# A helical minibinder on a DUF2063 domain-containing protein

The target is a DUF2063 domain-containing protein from Myxococcota, and the binder is a 79-residue minibinder. The binder covers a surface with two characters. One stretch, from the target's Leu34 to Asp39, carries the acidic residues Glu37 and Asp39. The neighboring helix offers Glu43 beside the greasier Pro46 and Leu47, and then His50. Farther along the chain, Glu157, Ala162 and Glu166 complete the site. Two binder helices, helix 2 and helix 3, and the loop between them lie against this surface.

Every complex here is a computer model, and each effect on binding is a prediction made from such models, not a laboratory measurement.

Target sequence: MATAGNPEAEGLDLPPEQIVELGEATREYVVRALGVELDYTPETLPLLDHYLREARENVRERPELAELLTRSAGAYFGEVVRRTMPCFWRLPSDDAGGWQLCCEEVYLAFNPVAFAWDALFESTDHAGPSSELVLDREDGEALEKRLAALPPVSEDEYWLLATRFEVLEMAADQARQELQRAGLEKVSYGPADYEPAPRPMGQA

Starting binder sequence: SETFVEAVVRELRKVAEEMDPENRRRMERVIRVMGEIVGPNNDPRLVAELLRAVLRYQGLNVEVEVDYEGERVKLVWRP

In silico complex, binder last:
């Protein structure tokens, strides 16, 4: 039986305190700027997307703000994902460029701060980290086919965190289907499974 | 007196009453999110932009028209 409420016994079930603080800071900034309360559900992600759009002019004038805004927004976004599906954070250092949110039930990881960079700049052409998903090559190829079969989204919708969340859900669903087809649906992934080691294509 | 956000929510509920059950559930999520708007100075232009974003996320084709001077909102559902 899991011993809820004991941080040491829960281990991977709790976000790092730094992530909690950054997520709460994002909520405070958005309340102050827009008068809305983000509630860590996917349904309020469009409100965060609007906040990031409004912040772009400030970032153009003061590029150093990009790192500050993306750290906090990325932590918030990662917490929306973690509360929707079983994931744990990996923070190798205080450098947000190396942060990962790693799924427990499928092999899927990503840097939520990178997604915030992409959303803020509407591009991957920025100083931030890569938003490339960590997943098996076959799962990535299947995901691309699945996405190509959907109606196209406009360019300004493509980069939204709300849209990225849907892509992450599809990626997780695709990977789960492959595990079920292979008879491996009971696999559980932990930190050792996401450590950098030489692996076949589809792993970072 | 009724705030602009409260007027928006009232109009959303009127539209929801005409919807099939699935679209009504989506609209109920929109209404919940609009309830997250707090604060005394809700600019109708800002509220309308947020409403459009939230409606789009739910896949609801609802046109939002705002009379800023009269602080009135008109919603047209295009199923």
């Amino acid at each position: 039986m899991a011993t809820a409420g004991n941080p040491e016994a829960e281990g991977l079930d709790l976000p790092p305190e730094q992530i909690v603080e950054l997520g709460e800071a994002t909520r405070e900034y958005v309340v102050r700027a827009l008068g809305v309360e983000l509630d860590y559900t996917p349904e309020t992600l469009p409100l965060l997307d609007h906040y990031l759009r409004e912040a772009r002019e400030n970032v153009r004038e003061r590029p150093e703000l990009a790192e500050l805004l993306t750290r906090s927004a990325g932590a918030y976004f990662g917490e929306v994902v973690r509360r929707t599906m079983p994931c744990f954070w990996r923070l190798p250092s205080d450098d947000a460029g190396g942060w990962q949110l790693c799924c427990e039930e499928v092999y899927l990881a990503f840097n939520p701060v990178a997604f915030a960079w992409d959303a803020l700049f509407e591009s991957t052409d920025h100083a931030g980290p890569s938003s490339e998903l960590v997943l098996d090559r076959e799962d990535g190829e299947a995901l691309e086919k699945r996405l190509a079969a959907l109606p196209p989204v406009s360019e300004d919708e493509y980069w939204l965190l709300a849209t990225r969340f849907e892509v992450l859900e599809m990626a997780a669903d695709q990977a789960r289907q492959e595990l079920q087809r292979a008879g491996l649906e009971k696999v559980s992934y932990g930190p050792a499974d996401y450590e950098p080691a030489p692996r076949p294509m589809g792993q970072a | 007196s009724e705030t602009f956000v409260e007027a928006v929510v009232r109009e959303l509920r009127k539209v929801a009453e005409e919807m099939d059950p699935e679209n009504r559930r989506r609209m109920e999520r929109v209404i919940r999110v609009m309830g997250e708007i707090v604060g005394p100075n809700n600019d109708p232009r800002l509220v309308a932009e947020l409403l459009r974003a939230v409606l789009r996320y739910q896949g609801l084709n609802v046109e939002v028209e705002v009379d800023y001077e009269g602080e009135r909102v008109k919603l047209v559902w295009r199923p």

In the starting model, the binder's Arg29, Arg32 and Val33 meet the target's Glu43, while Leu46 and Leu50 on helix 3 lie against His50. The binder's Arg56 pairs with the target's Glu157, and its Tyr57 sits among Pro42, Glu43, Pro46 and Ala162. Each mutant below is compared with the parent sequence, meaning the best design up to that point.

## Helix 2 and the acidic stretch

The first mutant changes asparagine 23 to arginine. This binder residue lies on helix 2 and has no steady contact with the target. The replacement seems to help binding, with a large predicted gain, and arginine 23 is carried forward. The new side chain still has no steady contact. Nearby, Ile37 gains contact with the target's Asp39, but Arg32 loses its salt bridge with Glu43. The contacts do not explain the size of the gain.

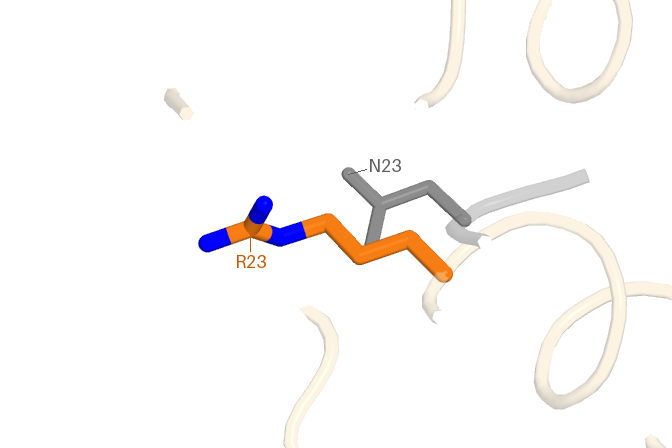
Asparagine 23 to arginine, with the old side chain in gray and the new one in orange; no target residue is close enough to be drawn in blue. Each close-up shows one of several predicted models, with close polar atoms joined by dashes; some don't hold up in repeat predictions, and the text doesn't count them.

The next mutant combines isoleucine 37 to lysine on helix 2 with glutamate 49 to aspartate on helix 3. Ile37 touches the target's Asp39 and Thr44; Glu49 rests on His50, with the target's like-charged Glu54 nearby. Probably, the pair leaves the binder holding the target far more tightly, and both replacements join the parent sequence. Lys37 now forms a salt bridge with Asp39, and its backbone bonds to that of Glu37. Asp49 keeps its contact with His50. A positive charge plausibly suits this acidic stretch, though the two effects cannot be separated.

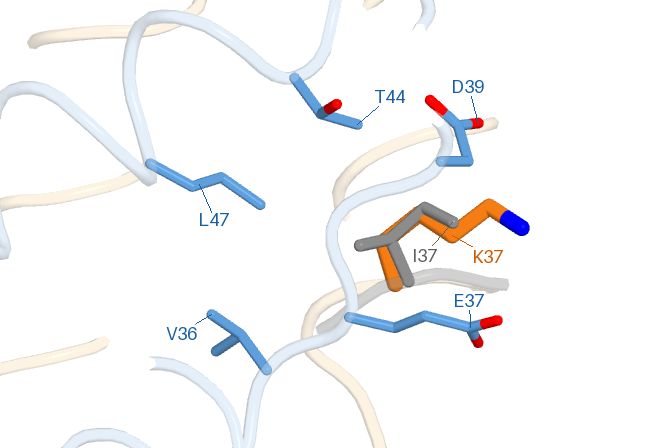
Isoleucine 37 to lysine, with the target's Val36, Glu37, Asp39, Thr44 and Leu47.

Next comes glutamate 36 to isoleucine, beside the new lysine. Glu36 makes only slight contact with the target's Glu37. For this mutant, predicted binding goes down, a plain loss, and glutamate stays. Ile36 has no steady contact with the target. So little contact is lost that the interface does not account for the result.

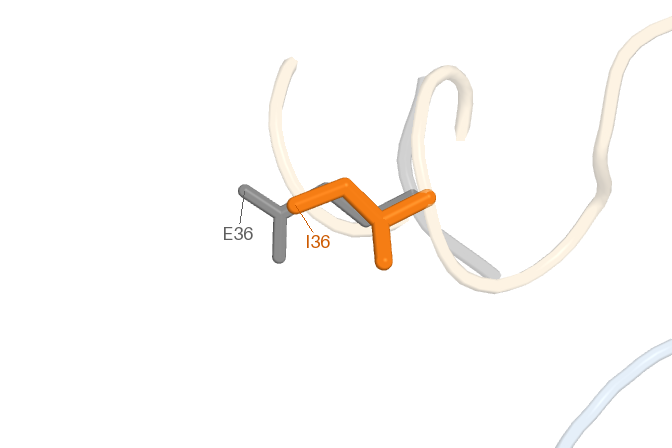
Glutamate 36 to isoleucine; no target residue is close enough to be drawn.

## Helices 2 and 3 across the target helix

A double mutant changes arginine 29 to phenylalanine and tyrosine 57 to phenylalanine. Arg29 touches the target's Glu43, while Tyr57 touches Pro42, Glu43, Pro46, Ala162 and Glu166. Binding to the target probably deteriorates, again by a plain margin, and the parent sequence is kept. Phe29 reaches Glu43 and Pro46, but Phe57 now meets Pro46, Leu160 and Ala162, without the two glutamates. Losing tyrosine's polar hydroxyl may contribute, though the pair leaves this unresolved.

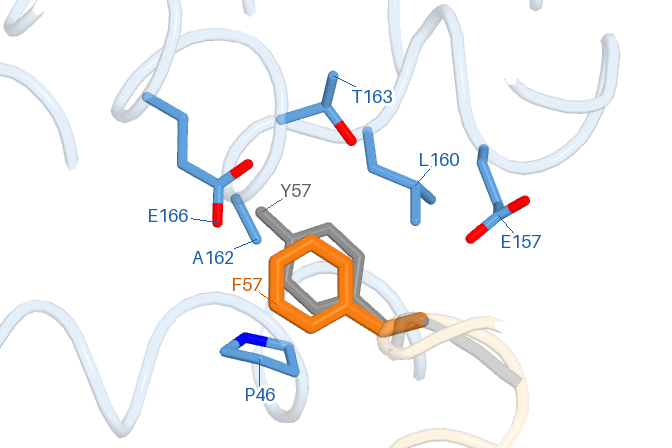
Tyrosine 57 to phenylalanine, the old binder laid onto the new pose, with the target's Pro46, Glu157, Leu160, Ala162, Thr163 and Glu166.

Another pair joins glutamate 36 to lysine with leucine 46 to valine. Glu36 has its slight contact with the target's Glu37; Leu46, on helix 3, lies against Leu34 and His50. Together the replacements seem to hurt binding, with a large predicted loss, and neither is kept. Lys36 finds no steady contact, and Val46 only grazes His50. The smaller valine may fill the space less well, but lysine 36 could also contribute.

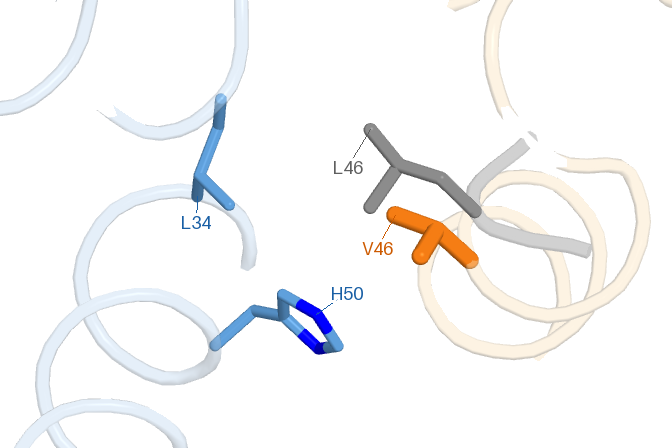
Leucine 46 to valine, with the target's Leu34 and His50.

The following mutant changes glutamate 36 to alanine and lysine 37 to phenylalanine. Glu36 contributes little direct contact, whereas Lys37 touches Glu37, Asp39 and Thr44 and holds the salt bridge with Asp39. Probably, these replacements leave the binder holding the target far less tightly, so the parent sequence stands. Phe37 keeps the same neighbors and the backbone bond to Glu37, but an uncharged ring cannot form the salt bridge. That loss is a likely part of the result, not a proven cause, since alanine 36 arrives with it.

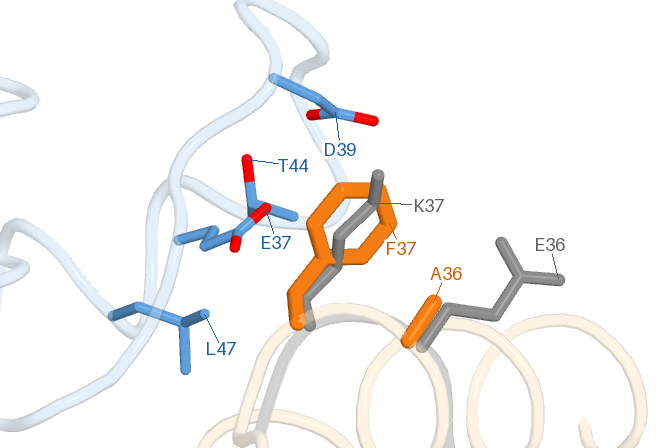
Lysine 37 to phenylalanine and glutamate 36 to alanine, with the target's Glu37, Asp39, Thr44 and Leu47.

Valine 38 to proline, near the end of helix 2, is then paired with arginine 56 to valine on helix 3. Val38 touches the target's Val36, and Arg56 forms a salt bridge with Glu157. Predicted binding goes down sharply, and both replacements are dropped. The model places neither new side chain reliably, so their contacts cannot be read. Proline fits poorly inside helices and may disturb this one, but the pair does not isolate its effect.

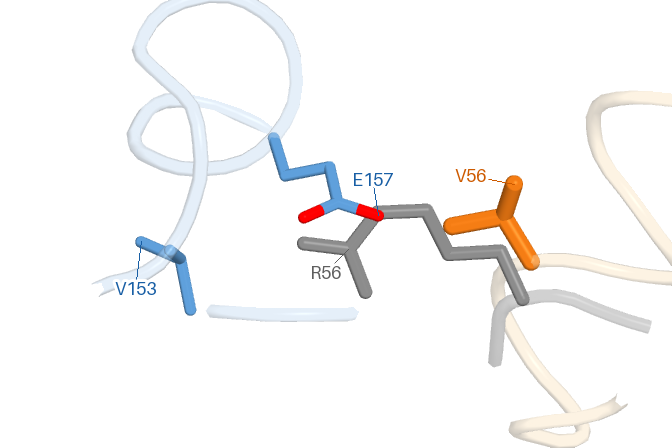
Arginine 56 to valine, with the target's Val153 and Glu157.

Leucine 46 to aspartate is made alone, at the position that meets the target's Leu34 and His50. For this mutant, binding probably deteriorates by a large margin, and leucine remains. Asp46 has no steady contact with the target. A small, charged side chain is probably a poor substitute for a greasy one beside Leu34.

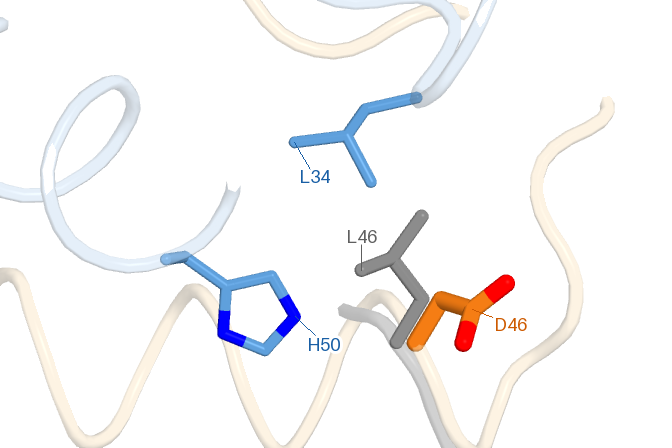
Leucine 46 to aspartate, with the target's Leu34 and His50.

A further double mutant changes leucine 46 to isoleucine and aspartate 49 to methionine. Leu46 touches Leu34 and His50, and Asp49 also touches His50. The combination seems to hurt binding, with a large predicted loss, and is not carried forward. Met49 still meets His50, but Ile46 has no steady contact. Isoleucine is as greasy as leucine, so a difference in shape may matter here, although methionine 49 may share the blame.

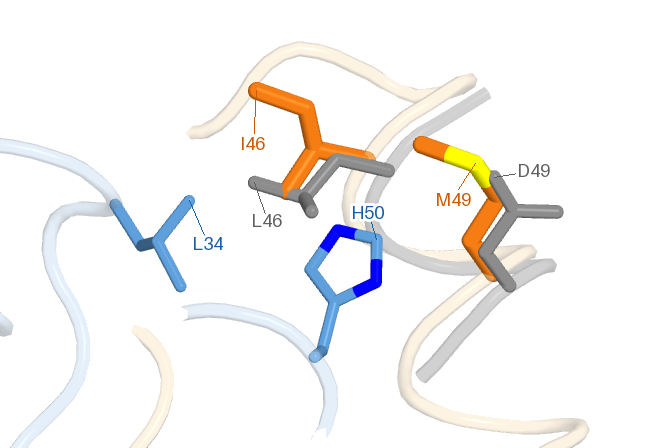
Leucine 46 to isoleucine and aspartate 49 to methionine, with the target's Leu34 and His50.

## The end of helix 2 and the loop beyond

Valine 38 to lysine is next combined with valine 54 to leucine on helix 3. Val38 touches the target's Val36, while Val54 lightly meets Pro46 and Leu47. Probably, the mutant holds the target far less tightly, and the parent sequence is unchanged. Lys38 has a backbone bond to Gly35, Leu54 presses against Leu47, and Arg29 gains a salt bridge with Glu43. Yet Val33 loses its contacts with Glu43 and Thr44. This shift may outweigh the gains; which replacement causes it is unknown.

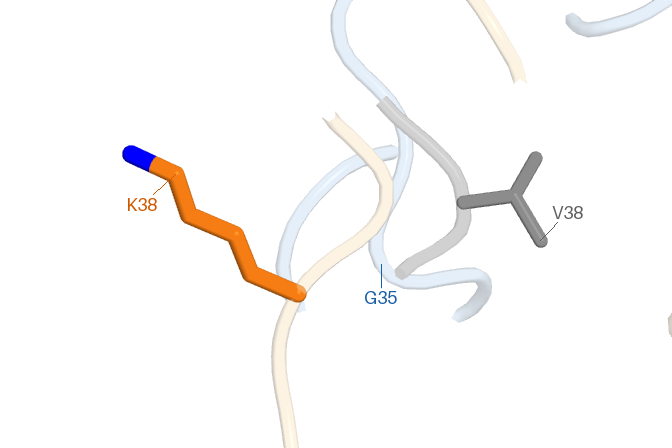
Valine 38 to lysine, the old binder laid onto the new pose, with the target's Gly35.

Arginine 29 to lysine tests the contact with the target's Glu43 on its own. Predicted binding stays put, and arginine is retained. Lys29 still touches Glu43 and now forms a salt bridge with it. Both side chains are long and positively charged, which probably explains why the exchange is tolerated.

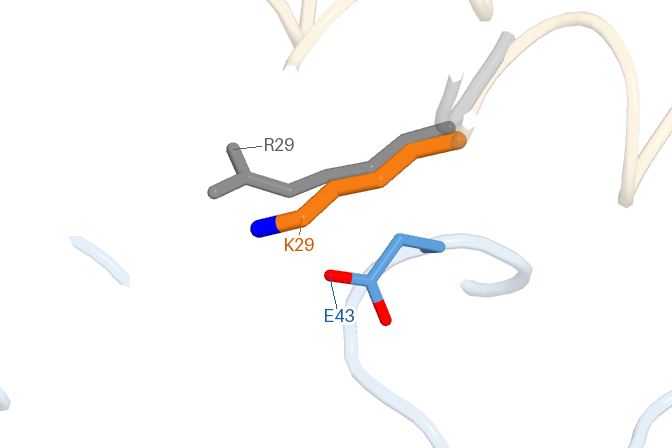
Arginine 29 to lysine, with the target's Glu43.

In the loop after helix 2, asparagine 41 is changed to histidine. The asparagine side chain hydrogen-bonds to the backbone of the target's Leu34. For this mutant, binding probably persists unchanged, and asparagine stays in the parent sequence. His41 has no steady contact, but the binder's neighboring Asn42 now bonds to the Leu34 backbone. That substitute bond may compensate for the lost one.

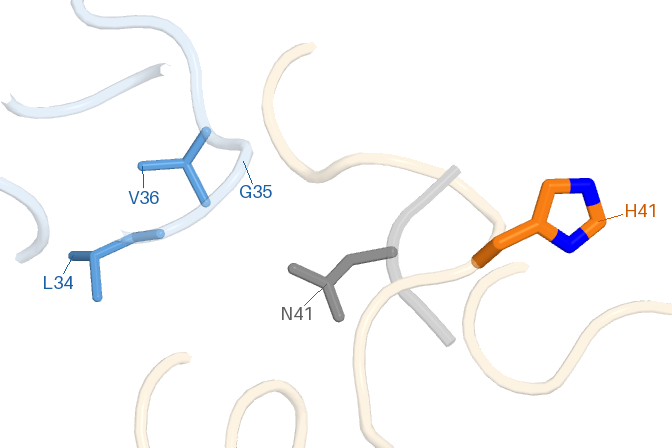
Asparagine 41 to histidine, with the target's Leu34, Gly35 and Val36.

The same residue is also changed from asparagine 41 to isoleucine, again replacing the side chain that bonds to Leu34's backbone. This replacement seems to hurt binding, with a large predicted loss, and is not kept. Ile41 lies against Gly35 and Val36, while Lys37 loses its backbone bond to Glu37 and Val38 leaves Val36. The greasy side chain cannot replace the hydrogen bond, which may contribute to the loss.

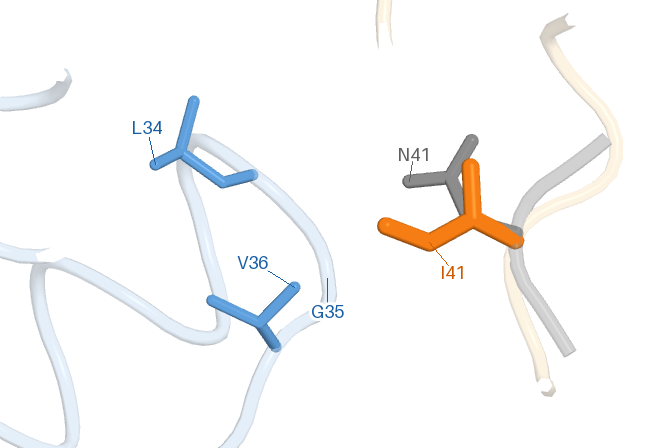
Asparagine 41 to isoleucine, with the target's Leu34, Gly35 and Val36.

## Helix 3 and its outer contacts

Arginine 56 to glutamine alters the salt bridge with the target's Glu157. Probably, this mutant binds the target just as tightly, and arginine is retained. Gln56 still touches Glu157 and forms a hydrogen bond with it. A polar contact appears to be an adequate substitute for the charged pair here.

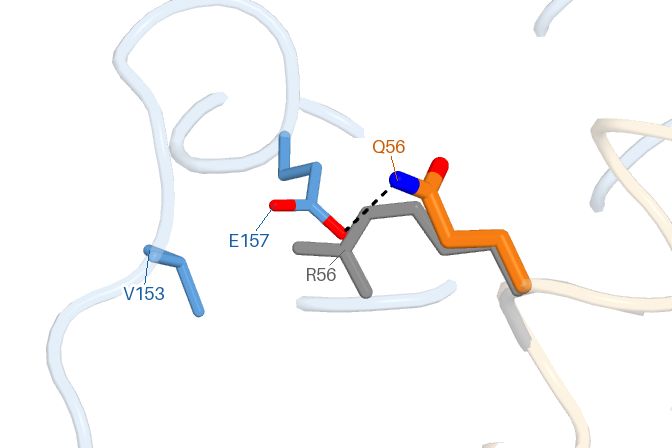
Arginine 56 to glutamine, with the target's Val153 and Glu157.

Valine 54 to lysine changes a residue that lightly touches the target's Pro46 and Leu47. Predicted binding goes down sharply, and valine stays. The model does not settle on a reliable position for Lys54. A long, charged side chain probably sits uneasily beside these greasy residues.

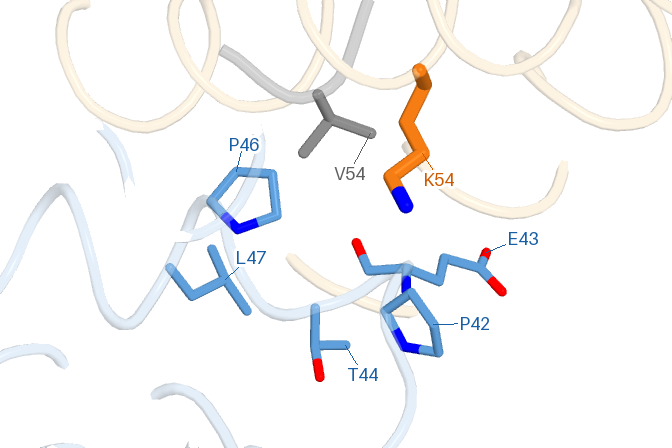
Valine 54 to lysine, with the target's Pro42, Glu43, Thr44, Pro46 and Leu47.

Leucine 46 to glutamine returns to the contact with Leu34 and His50. For this mutant, binding probably deteriorates greatly, and leucine is kept. Gln46 has only slight contact with the target's Ala33 and Leu34 and no longer meets His50. Glutamine is similar in size to leucine, so its polarity is a likely problem.

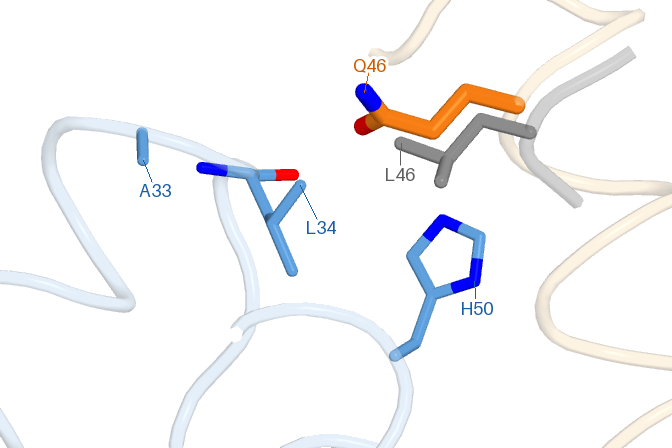
Leucine 46 to glutamine, with the target's Ala33, Leu34 and His50.

A double mutant changes arginine 29 to glutamine and arginine 56 to glutamate. Arg29 touches the target's Glu43, and Arg56 pairs with Glu157. The combination seems not to matter for predicted binding, and the parent sequence remains. Gln29 still touches Glu43; Glu56 still touches Glu157 despite their like charges. The contacts do not explain why this repulsion costs so little.

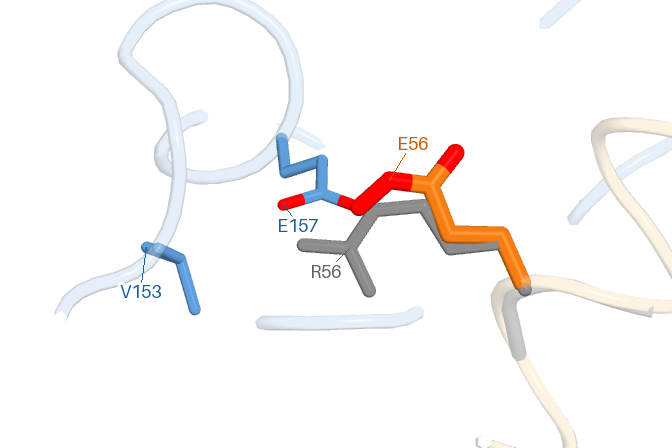
Arginine 56 to glutamate, with the target's Val153 and Glu157.

## The final interface

The best design overall is the starting sequence with arginine 23, lysine 37 and aspartate 49. Its predicted binding is far better than that of the start, and its modelled interface is confident.

Final binder sequence: SETFVEAVVRELRKVAEEMDPERRRRMERVIRVMGEKVGPNNDPRLVADLLRAVLRYQGLNVEVEVDYEGERVKLVWRP

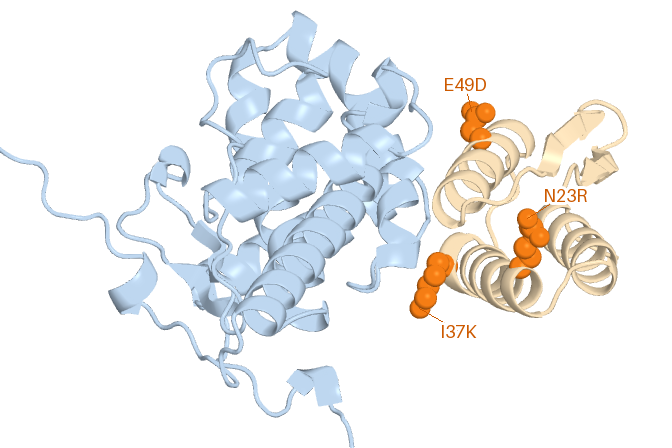
The whole final complex, with the target in pale blue, the binder in pale orange, and the side chains that differ from the start shown as orange spheres.

## What this target wants from a binder

The predictions most consistently favor leucine at binder position 46, against the target's Leu34 and His50. Aspartate and glutamine each fail there alone; valine and isoleucine also fare badly, though each comes with a second change. Nearby, position 54 favors a compact, greasy residue, and lysine is best avoided. Leucine at 54 remains unresolved because it is tried only alongside lysine 38.

Facing the acidic stretch, lysine at 37 is favored for its salt bridge with Asp39, although both its arrival and its replacement by phenylalanine come in pairs. Glutamate at 36 is worth keeping: isoleucine alone is worse, for reasons the contacts do not show. At 38, valine is the safer choice over proline or lysine, again judged only from pairs. The loop favors a polar residue at 41, where asparagine and histidine fare alike and isoleucine does not.

Positions 29 and 56 look more forgiving. Lysine at 29 and glutamine at 56 are each tolerated alone, and even glutamine 29 with glutamate 56 does no predicted harm. Tyrosine at 57 is a sensible default, since its only replacement is tested alongside phenylalanine 29. Arginine at 23 is favored without a visible contact to explain it, a reminder that the modelled interface does not account for every predicted gain.